# A nanobody against a PemK/MazF family toxin

A glutamine on a strand of the target, hydrogen bonded to several backbone groups of the starting nanobody's CDR3, was the most distinctive residue of this site. The target was a bacterial PemK/MazF family toxin from a type II toxin-antitoxin system. All structures and effects described here were predicted, and none was measured.

Target sequence: MITFNKGDVILIPFPFTDLSATKQRPAVIISSDQFNNNHKDIIVMAITSQVPSQIPEDEYLLSSADMKTSGLPRKSVIKLGKVVTMNQSLIIKKLGKIPNNTVTSILNQFNVSIVRHQPVP

Starting nanobody: QVQLVESGGGLVQAGDSLRLSCAASGRTSNTYIMAWFRQAPGKEREFVAAINWNYGLTYYADSVRGRFTISKDNAKNTVNLRMNSLKSEDTAIYYCAAAVPTGGDSGDYGGVKVYWGQGTQVTVSS

The two are predicted to dock like this:
């Protein structure tokens, strides 16, 4: 049985819908292994190589260490506000994985910056 | 550059089973999903089932879950749809589709091209 895990970097069709027109985009799986095993869907955050000069609070710049195992060809950010639910069968391929501690950091920043919006003191 | 030919449609009675096949030819080596859609008279085309070629993962519309089974034959580049416990509501033209990633270049991962067959009629009489 093939299993996709939290922290996996995958290539997905975008936008996901009726197969009418798509581009391929990388994404990171943020849903837990338990969720992924019990549902047809997974929850992902989009990744882009369009890295801004100033990283906004709703983006996370992947470090050199993160990039090493990710399978991404270029310096990239995770777009914390681009959260997508998608069927696992639509995964084009697995590119790699980011470290578990990085996934924890991403989810903490998502919670602080987007869900709760707690200003920095 | 992918051609798709559906077969196996026909007239059956409610409760019967039917098996559709879709043969893919041309530049098929990069196909990552094959799928079935259907269109009933006066309705929009709707998703039925899909199989991820690389991972073997399957996905079904709720209306067919538990009754229909999608499967693949890698050697023949075919996808099959076994339809059990057919209902009059399953009457439609069934279309095969193939999704093929296109090559990317610098700054882009490429796109996905979708190819469609001509369809095969399934009619379920009560």
């Amino acid at each position: 049985m093939i299993t996709f895990n939290k922290g996996d970097v995958i290539l997905i069709p975008f936008p996901f819908t009726d197969l009418s027109a798509t581009k391929q985009r990388p994404a990171v799986i943020i849903s837990s292994d338990q969720f992924n095993n019990n549902h047809k869907d997974i929850i992902v955050m989009a990744i882009t190589s369009q890295v801004p000069s100033q990283i906004p609070e709703d983006e996370y710049l992947l470090s050199s260490a993160d990039m090493k195992t990710s399978g991404l060809p270029r310096k990239s950010v995770i777009k914390l506000g681009k959260v997508v639910t998608m069927n696992q069968s639509l995964i084009i391929k697995k590119l790699g994985k980011i470290p578990n501690n990085t996934v924890t950091s991403i989810l903490n920043q998502f919670n602080v910056s987007i869900v709760r919006h707690q200003p920095v003191p | 550059q992918v051609q798709l030919v559906e077969s196996g449609g026909g007239l059956v009675q409610a409760g019967d089973s039917l098996r559709l096949s879709c043969a893919a030819s041309g530049r098929t080596s990069n196909t990552y999903i094959m799928a079935w859609f259907r269109q009933a008279p006066g309705k929009e085309r709707e998703f039925v089932a899909a199989i991820n070629w690389n991972y073997g993962l399957t996905y079904y519309a709720d209306s067919v879950r538990g009754r229909f089974t999608i499967s693949k034959d890698n050697a023949k580049n075919t996808v099959n749809l076994r339809m059990n416990s057919l209902k009059s509501e399953d009457t439609a033209i069934y279309y095969c589709a193939a999704a093929v990633p296109t090559g990317g270049d610098s700054g882009d991962y490429g796109g996905v091209k979708v190819y469609w067959g001509q369809g095969t009629q399934v009619t379920v009489s009560s």

Numbering is sequential along each chain and follows no antibody scheme. Substitutions were always in the nanobody. Each candidate was built on the running best, initially the starting design, and compared with it.

## 1. Tyr32Arg + Tyr55His

Tyr32 in CDR1 lay against the target's Leu90, Ile91 and Ile92. Tyr55 in CDR2 touched the target's Ile2, Phe4 and Lys93 and hydrogen bonded to its Lys94 backbone. When modeled, the two substitutions appeared to impair binding severely. No reliable pose emerged, but charged arginine and the smaller, polar histidine may have suited these largely nonpolar surfaces poorly.

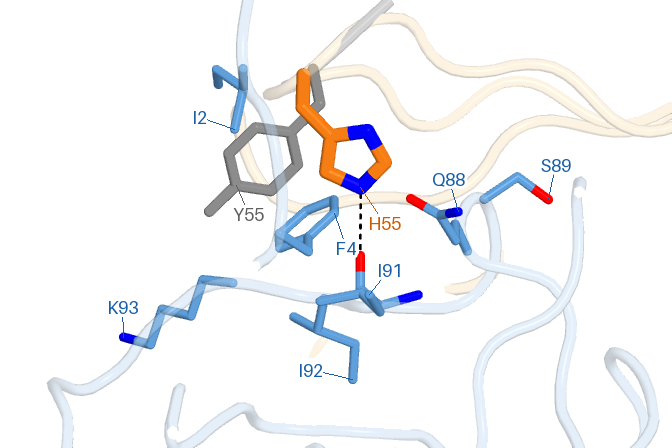
Tyr55His near the target's Ile2, Phe4 and Lys93, with the old side chain gray, the new one orange and target residues blue. The close-ups each come from a single predicted structure, whose polar contacts are dashed; the discussion ignores those that don't recur across predictions.

## 2. Ile33Val + Tyr55Met + Thr58Lys

Ile33 in CDR1 rested on the target's Leu90, Tyr55 bridged its Ile2, Phe4, Lys93 and Lys94, and Thr58 in CDR2 grazed its Ser89. Carrying these substitutions, the modeled complex appeared less stable than the running best. Its geometry was uncertain. Methionine lacks tyrosine's ring and hydroxyl, one possible cause among three changes.

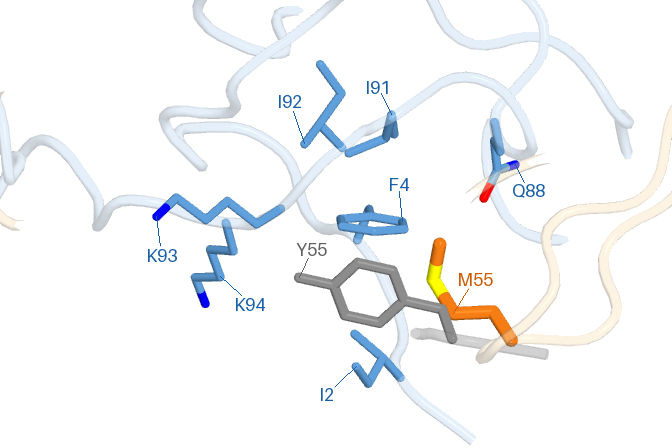
Tyr55Met beside the target's Ile2, Phe4, Lys93 and Lys94.

## 3. Ile33Phe + Leu57Thr

Ile33 touched the target's Leu90, while Leu57 in CDR2 covered its Phe4, Gln88 and Ser89. The pair weakened predicted affinity sharply, and the nanobody could not be placed reliably. A ring may have crowded position 33, or threonine may have offered too little nonpolar surface at 57.

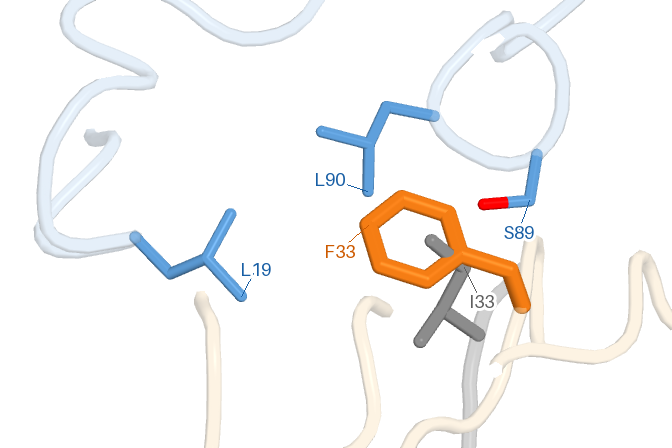
Ile33Phe with the target's Leu19, Ser89 and Leu90.

## 4. Ile33Leu + Val112Ile

Ile33 met the target's Leu90, and Val112 in CDR3 shared a backbone-to-backbone hydrogen bond with its Thr22. In the model, these substitutions appeared to enhance binding, and the candidate became the running best.

Leu33 kept the Leu90 contact, and the nanobody's Tyr32 gained a hydrogen bond to that residue's backbone. Ile112 reached the target's Pro13 and Gln24, although the Thr22 bond was no longer seen. A reshaped side chain and an extra carbon probably improved the fit, but neither change was tested alone.

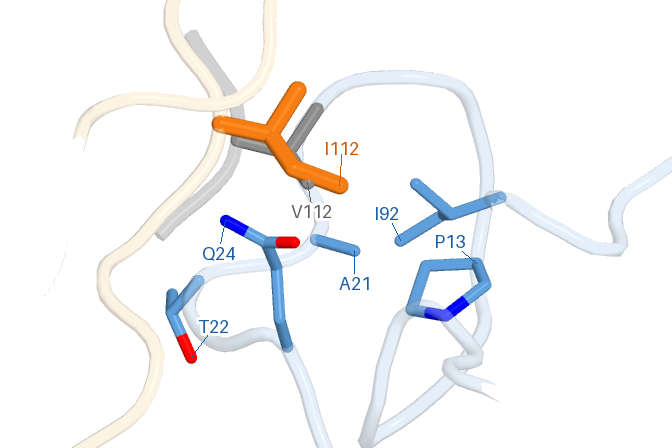
Val112Ile among the target's Pro13, Thr22, Gln24 and Ile92.

## 5. Leu33Phe + Pro101Asn

Leu33 sat on the target's Leu90, and Pro101 in CDR3 only brushed its Gln24 and Ile92. With both replaced, the predicted complex looked less stable than the running best.

Phe33 added contacts with the target's Leu19 and Ser89, Asn101 hydrogen bonded to its Gln24, and Ile112 reached its Ile92. However, Tyr32 lost its bond to Leu90 and its contact with Ile91, and the backbone of the nanobody's Thr102 let go of Gln24. The new contacts seemed to come at their neighbors' expense.

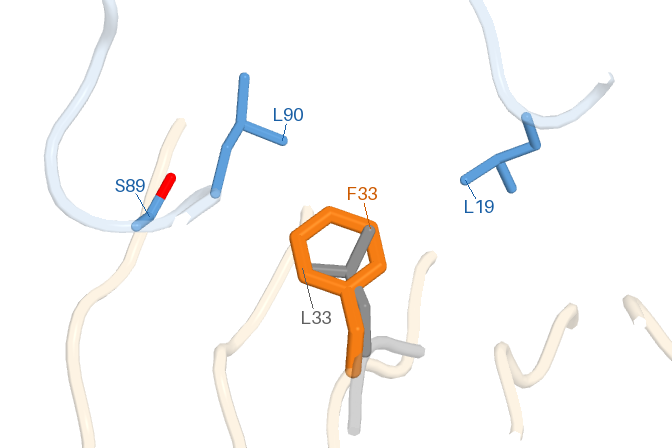
Leu33Phe next to the target's Leu19, Ser89 and Leu90.

## 6. Asn52Tyr + Tyr59Ser + Gly111His

In CDR2, Asn52 hydrogen bonded to the backbone of the target's Ser89 and Ile91, and Tyr59 leaned on its Asn87 and Leu90. The backbone of Gly111 in CDR3 bonded to the target's Gln24. Predicted affinity fell steeply with these substitutions, and no dependable pose was found. Tyrosine probably could not reproduce asparagine's short-reach bonds, while serine would have covered much less surface at 59.

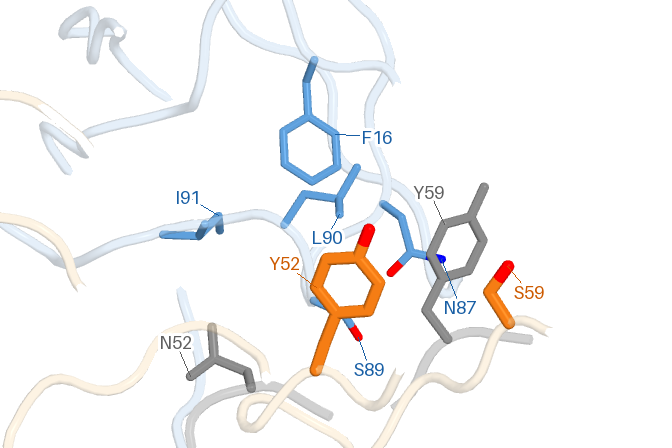
Asn52Tyr + Tyr59Ser near the target's Asn87, Ser89, Leu90 and Ile91.

## 7. Leu33Tyr + Tyr55Met + Gly111Gln

Leu33 contacted the target's Leu90, Tyr55 its Ile2, Phe4, Lys93 and Lys94, and Gly111 its Gln24. Modeled together, the substitutions appeared to impair binding greatly. The placement was too uncertain to assign a cause, though a ring at 33 and methionine at 55 had each featured in earlier setbacks.

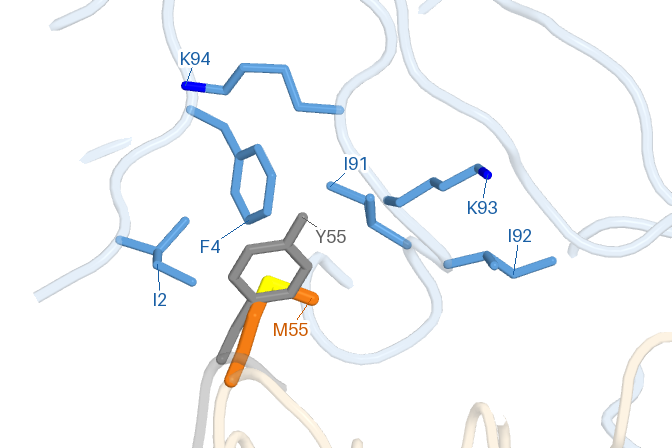
Tyr55Met with the target's Ile2, Phe4, Lys93 and Lys94.

## 8. Ser106Asp + Gly111Leu

Ser106 in CDR3 skimmed the target's Arg74, and Gly111 held its Gln24 through the backbone. Carrying this pair, the modeled complex appeared about as stable as the running best, which was retained.

Asp106 lay against Arg74 and formed a hydrogen bond to it through its own backbone. Leu111 kept the Gln24 bond and touched the target's Lys23. Position 111 evidently had room for a side chain, but the added contacts brought no clear benefit.

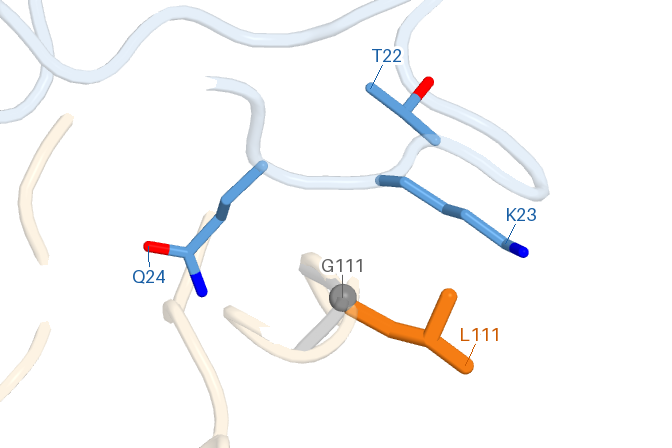
Gly111Leu alongside the target's Thr22, Lys23 and Gln24.

## 9. Tyr32Trp + Asn52Gly

Tyr32 covered the target's Leu90, Ile91 and Ile92 and bonded to the Leu90 backbone. Asn52 bonded to the target's backbone at Ser89 and Ile91. The substitutions weakened predicted affinity by a wide margin.

Trp32 kept the Leu90 bond and traded Ile91 for the target's Pro13. Gly52 made neither of asparagine's bonds, and the nanobody's Leu33 came away from Leu90. Losing the asparagine was a likely cause, though the larger ring may have contributed.

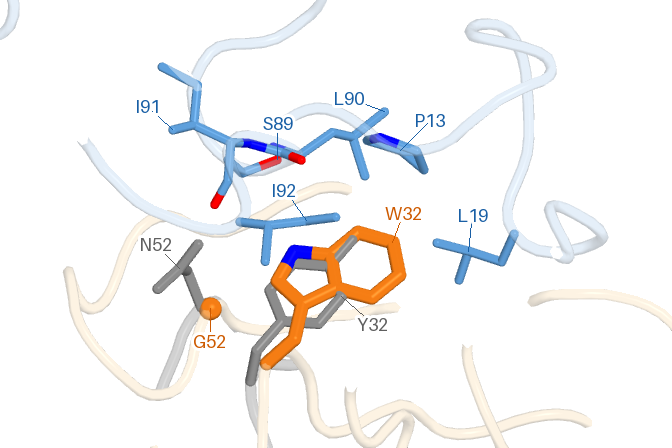
Tyr32Trp + Asn52Gly around the target's Pro13, Ser89, Leu90, Ile91 and Ile92.

## 10. Tyr32Glu + Gly111Ser

Tyr32 lay along the target's Leu90 to Ile92, and the Gly111 backbone bonded to its Gln24. In the model, this combination appeared to impair binding severely and gave no trustworthy pose. Since position 111 had accommodated leucine, a carboxylate facing nonpolar side chains at 32 was the likelier problem.

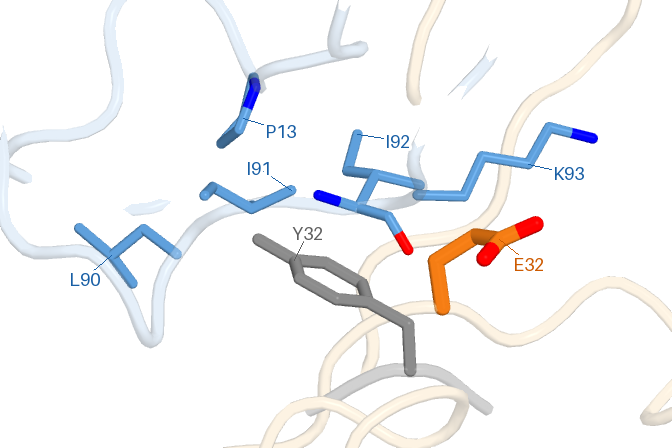
Tyr32Glu facing the target's Leu90, Ile91 and Ile92.

## 11. Leu33Ile + Gly107Asp + Gly111Leu

Leu33 touched the target's Leu90. In CDR3, Gly107 grazed the target's Arg74 and Gly111 bonded to its Gln24. With these substitutions, the predicted complex appeared less stable than the running best.

Ile33 still met Leu90, Asp107 remained marginal to Arg74, and Leu111 kept its bond while adding the target's Lys23. The contacts did not explain the decline. Reverting position 33 or losing a flexible glycine at 107 could have mattered.

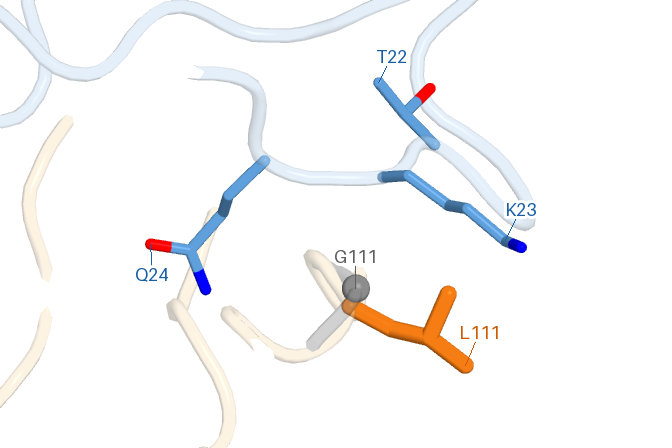
Gly111Leu beside the target's Thr22, Lys23 and Gln24.

## 12. Asn54Lys + Ser106Thr + Gly111Leu

Asn54 in CDR2 and Ser106 made glancing contact with the target's Ile92 and Arg74, respectively, while Gly111 bonded to its Gln24. The set left predicted affinity about as it was, and the running best stood.

Lys54 and Thr106 stayed peripheral, and Leu111 again touched the target's Lys23. The nanobody's Pro101 settled against the target's Ile92, while Tyr109 lost the target's Pro73. These small shifts may have offset one another.

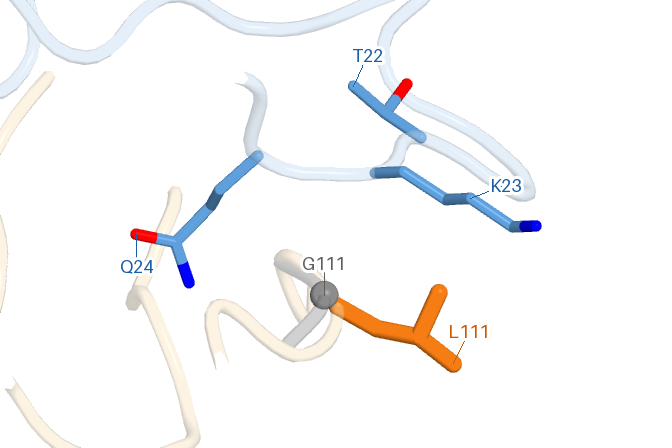
Gly111Leu with the target's Thr22, Lys23 and Gln24.

## 13. Tyr32Leu + Leu33Val + Tyr55Ile

Tyr32 and Leu33 shared the target's Leu90, and Tyr55 spanned its Ile2, Phe4, Lys93 and Lys94. Once modeled, the three substitutions appeared to impair binding heavily, leaving the pose unresolved. All three replacements were nonpolar but smaller, suggesting that hydrophobicity could not make up for lost shape and hydrogen bonds.

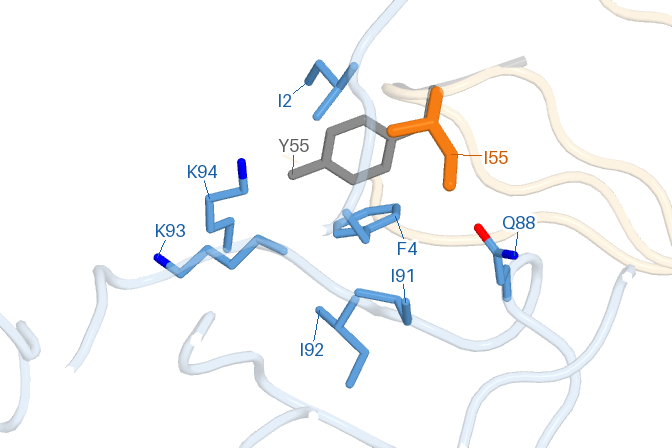
Tyr55Ile near the target's Ile2, Phe4, Lys93 and Lys94.

## 14. Tyr32Ile + Tyr55Phe + Ser106Gln

Tyr32 and Tyr55 each combined nonpolar contacts with a hydrogen bond to the target's backbone, at Leu90 and Lys94 respectively. Ser106 brushed the target's Arg74. Carrying these substitutions, the modeled complex appeared far less stable than the running best.

Ile32 retained only the target's Ile92. Phe55 kept the ring contacts and added the target's Ile91, but had no hydroxyl for Lys94. Gln106 made no lasting contact, Leu33 lost Leu90, and Thr102 lost its Gln24 bond. Replacing both tyrosines probably loosened the wider interface.

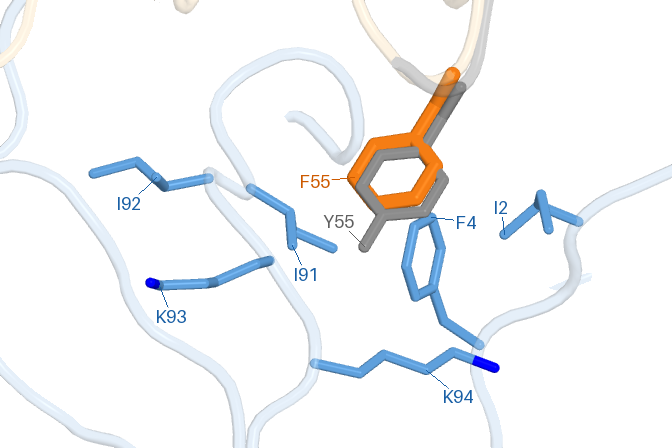
Tyr55Phe among the target's Ile2, Phe4, Ile91, Lys93 and Lys94.

## 15. Leu33Pro + Gly111Leu + Ile112Val

Leu33 rested on the target's Leu90, Gly111 bonded to its Gln24, and Ile112 touched its Pro13 and Gln24. Predicted affinity dropped sharply with this set, and no reliable arrangement emerged. Proline may have distorted the backbone beside Tyr32, while valine removed a carbon from position 112.

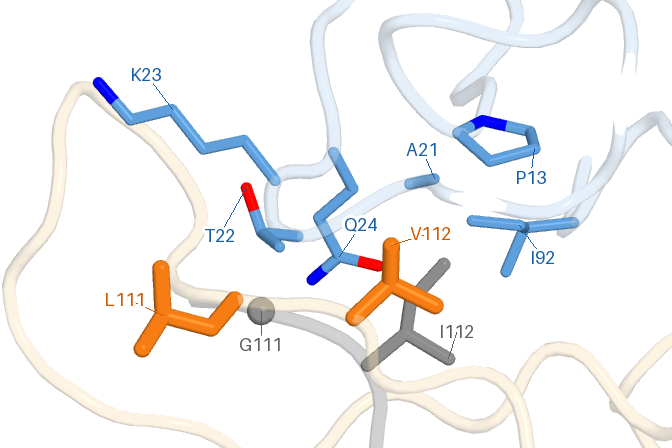
Ile112Val + Gly111Leu near the target's Pro13, Thr22, Lys23 and Gln24.

## 16. Tyr32Gly + Thr102Leu

Tyr32 covered the target's Leu90 to Ile92, and the backbone of Thr102 in CDR3 bonded to its Gln24. In the model, the pair appeared to impair binding greatly, with no settled pose. Leucine could in principle keep a backbone bond, so removing the whole side chain at 32 was the more obvious suspect.

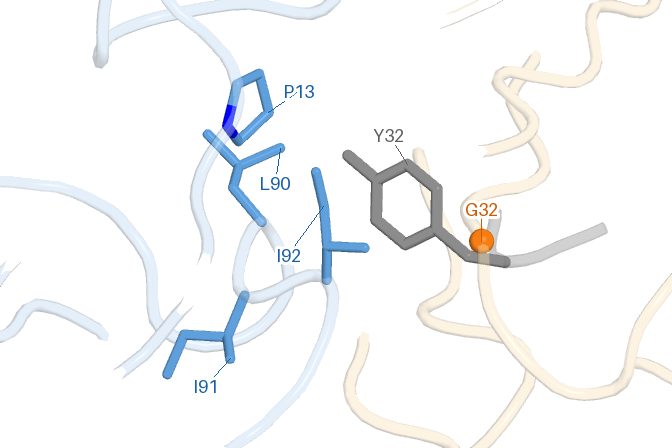
Tyr32Gly opposite the target's Leu90, Ile91 and Ile92.

## 17. Ala99His + Pro101Ala + Ser106Asp

In CDR3, Ala99 had no persistent target contact, Pro101 grazed the target's Gln24 and Ile92, and Ser106 grazed its Arg74. Carrying these substitutions, the predicted complex appeared more stable than the running best, and the candidate took its place.

The new residues made only light contact with the target: His99 with Leu19, Ala101 with Gln24 and Ile92, and Asp106 with Arg74. Elsewhere, framework Phe47 gained Leu19 as Val114 lost it, and Ile112 added the target's Lys23 and Ile92. Tyr32 lost its Leu90 bond and Ile91 contact. The gain may have come from CDR3 resettling, and no single substitution could be credited.

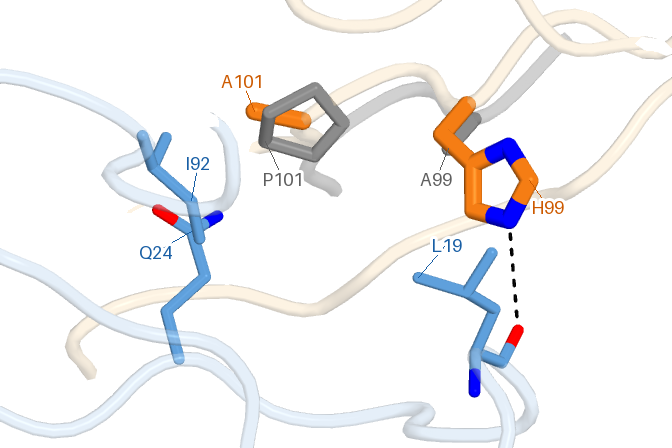
Pro101Ala + Ala99His near the target's Leu19, Gln24 and Ile92.

## The best design and what the target favored

Candidate 17 was the best overall, carrying Ile33Leu + Ala99His + Pro101Ala + Ser106Asp + Val112Ile. It had a confidently modeled interface and was predicted to bind far better than the starting design.

Final nanobody: QVQLVESGGGLVQAGDSLRLSCAASGRTSNTYLMAWFRQAPGKEREFVAAINWNYGLTYYADSVRGRFTISKDNAKNTVNLRMNSLKSEDTAIYYCAAHVATGGDDGDYGGIKVYWGQGTQVTVSS

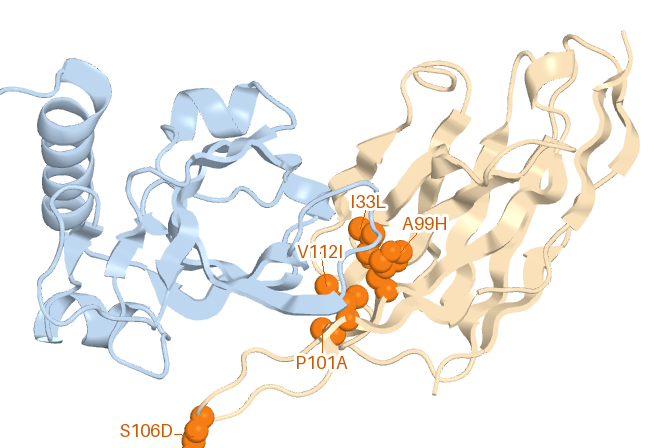
The whole final complex, with the target pale blue, the nanobody pale orange and side chains differing from the start as orange spheres.

The predictions favored a CDR3 whose backbone at positions 102 and 109 to 111 bonded to the target's Gln24, with Tyr109 covering the target's Leu11, Pro26 and Pro73. Isoleucine suited position 112, where it contacted the target's Pro13, Thr22 to Gln24 and Ile92 and finally showed the Thr22 backbone bond again. Framework Phe37 and Phe47 supplied rings for the target's Leu19.

Around the target's Ser89 to Lys94, the predictions favored tyrosine at nanobody positions 32 and 55, a medium aliphatic leucine at 33, and asparagine at 52 to bond with the backbone. Leu57 and Tyr59 completed that patch. Positions 54, 106 and 111 tolerated some changes without clear gain, and framework Arg65 remained near the target's like-charged Lys40, an untested point.

The models argued against replacing Tyr32, Asn52 or Tyr55, and against aromatic residues, valine or proline at 33. Every candidate with such a change fared worse, although each also carried other substitutions.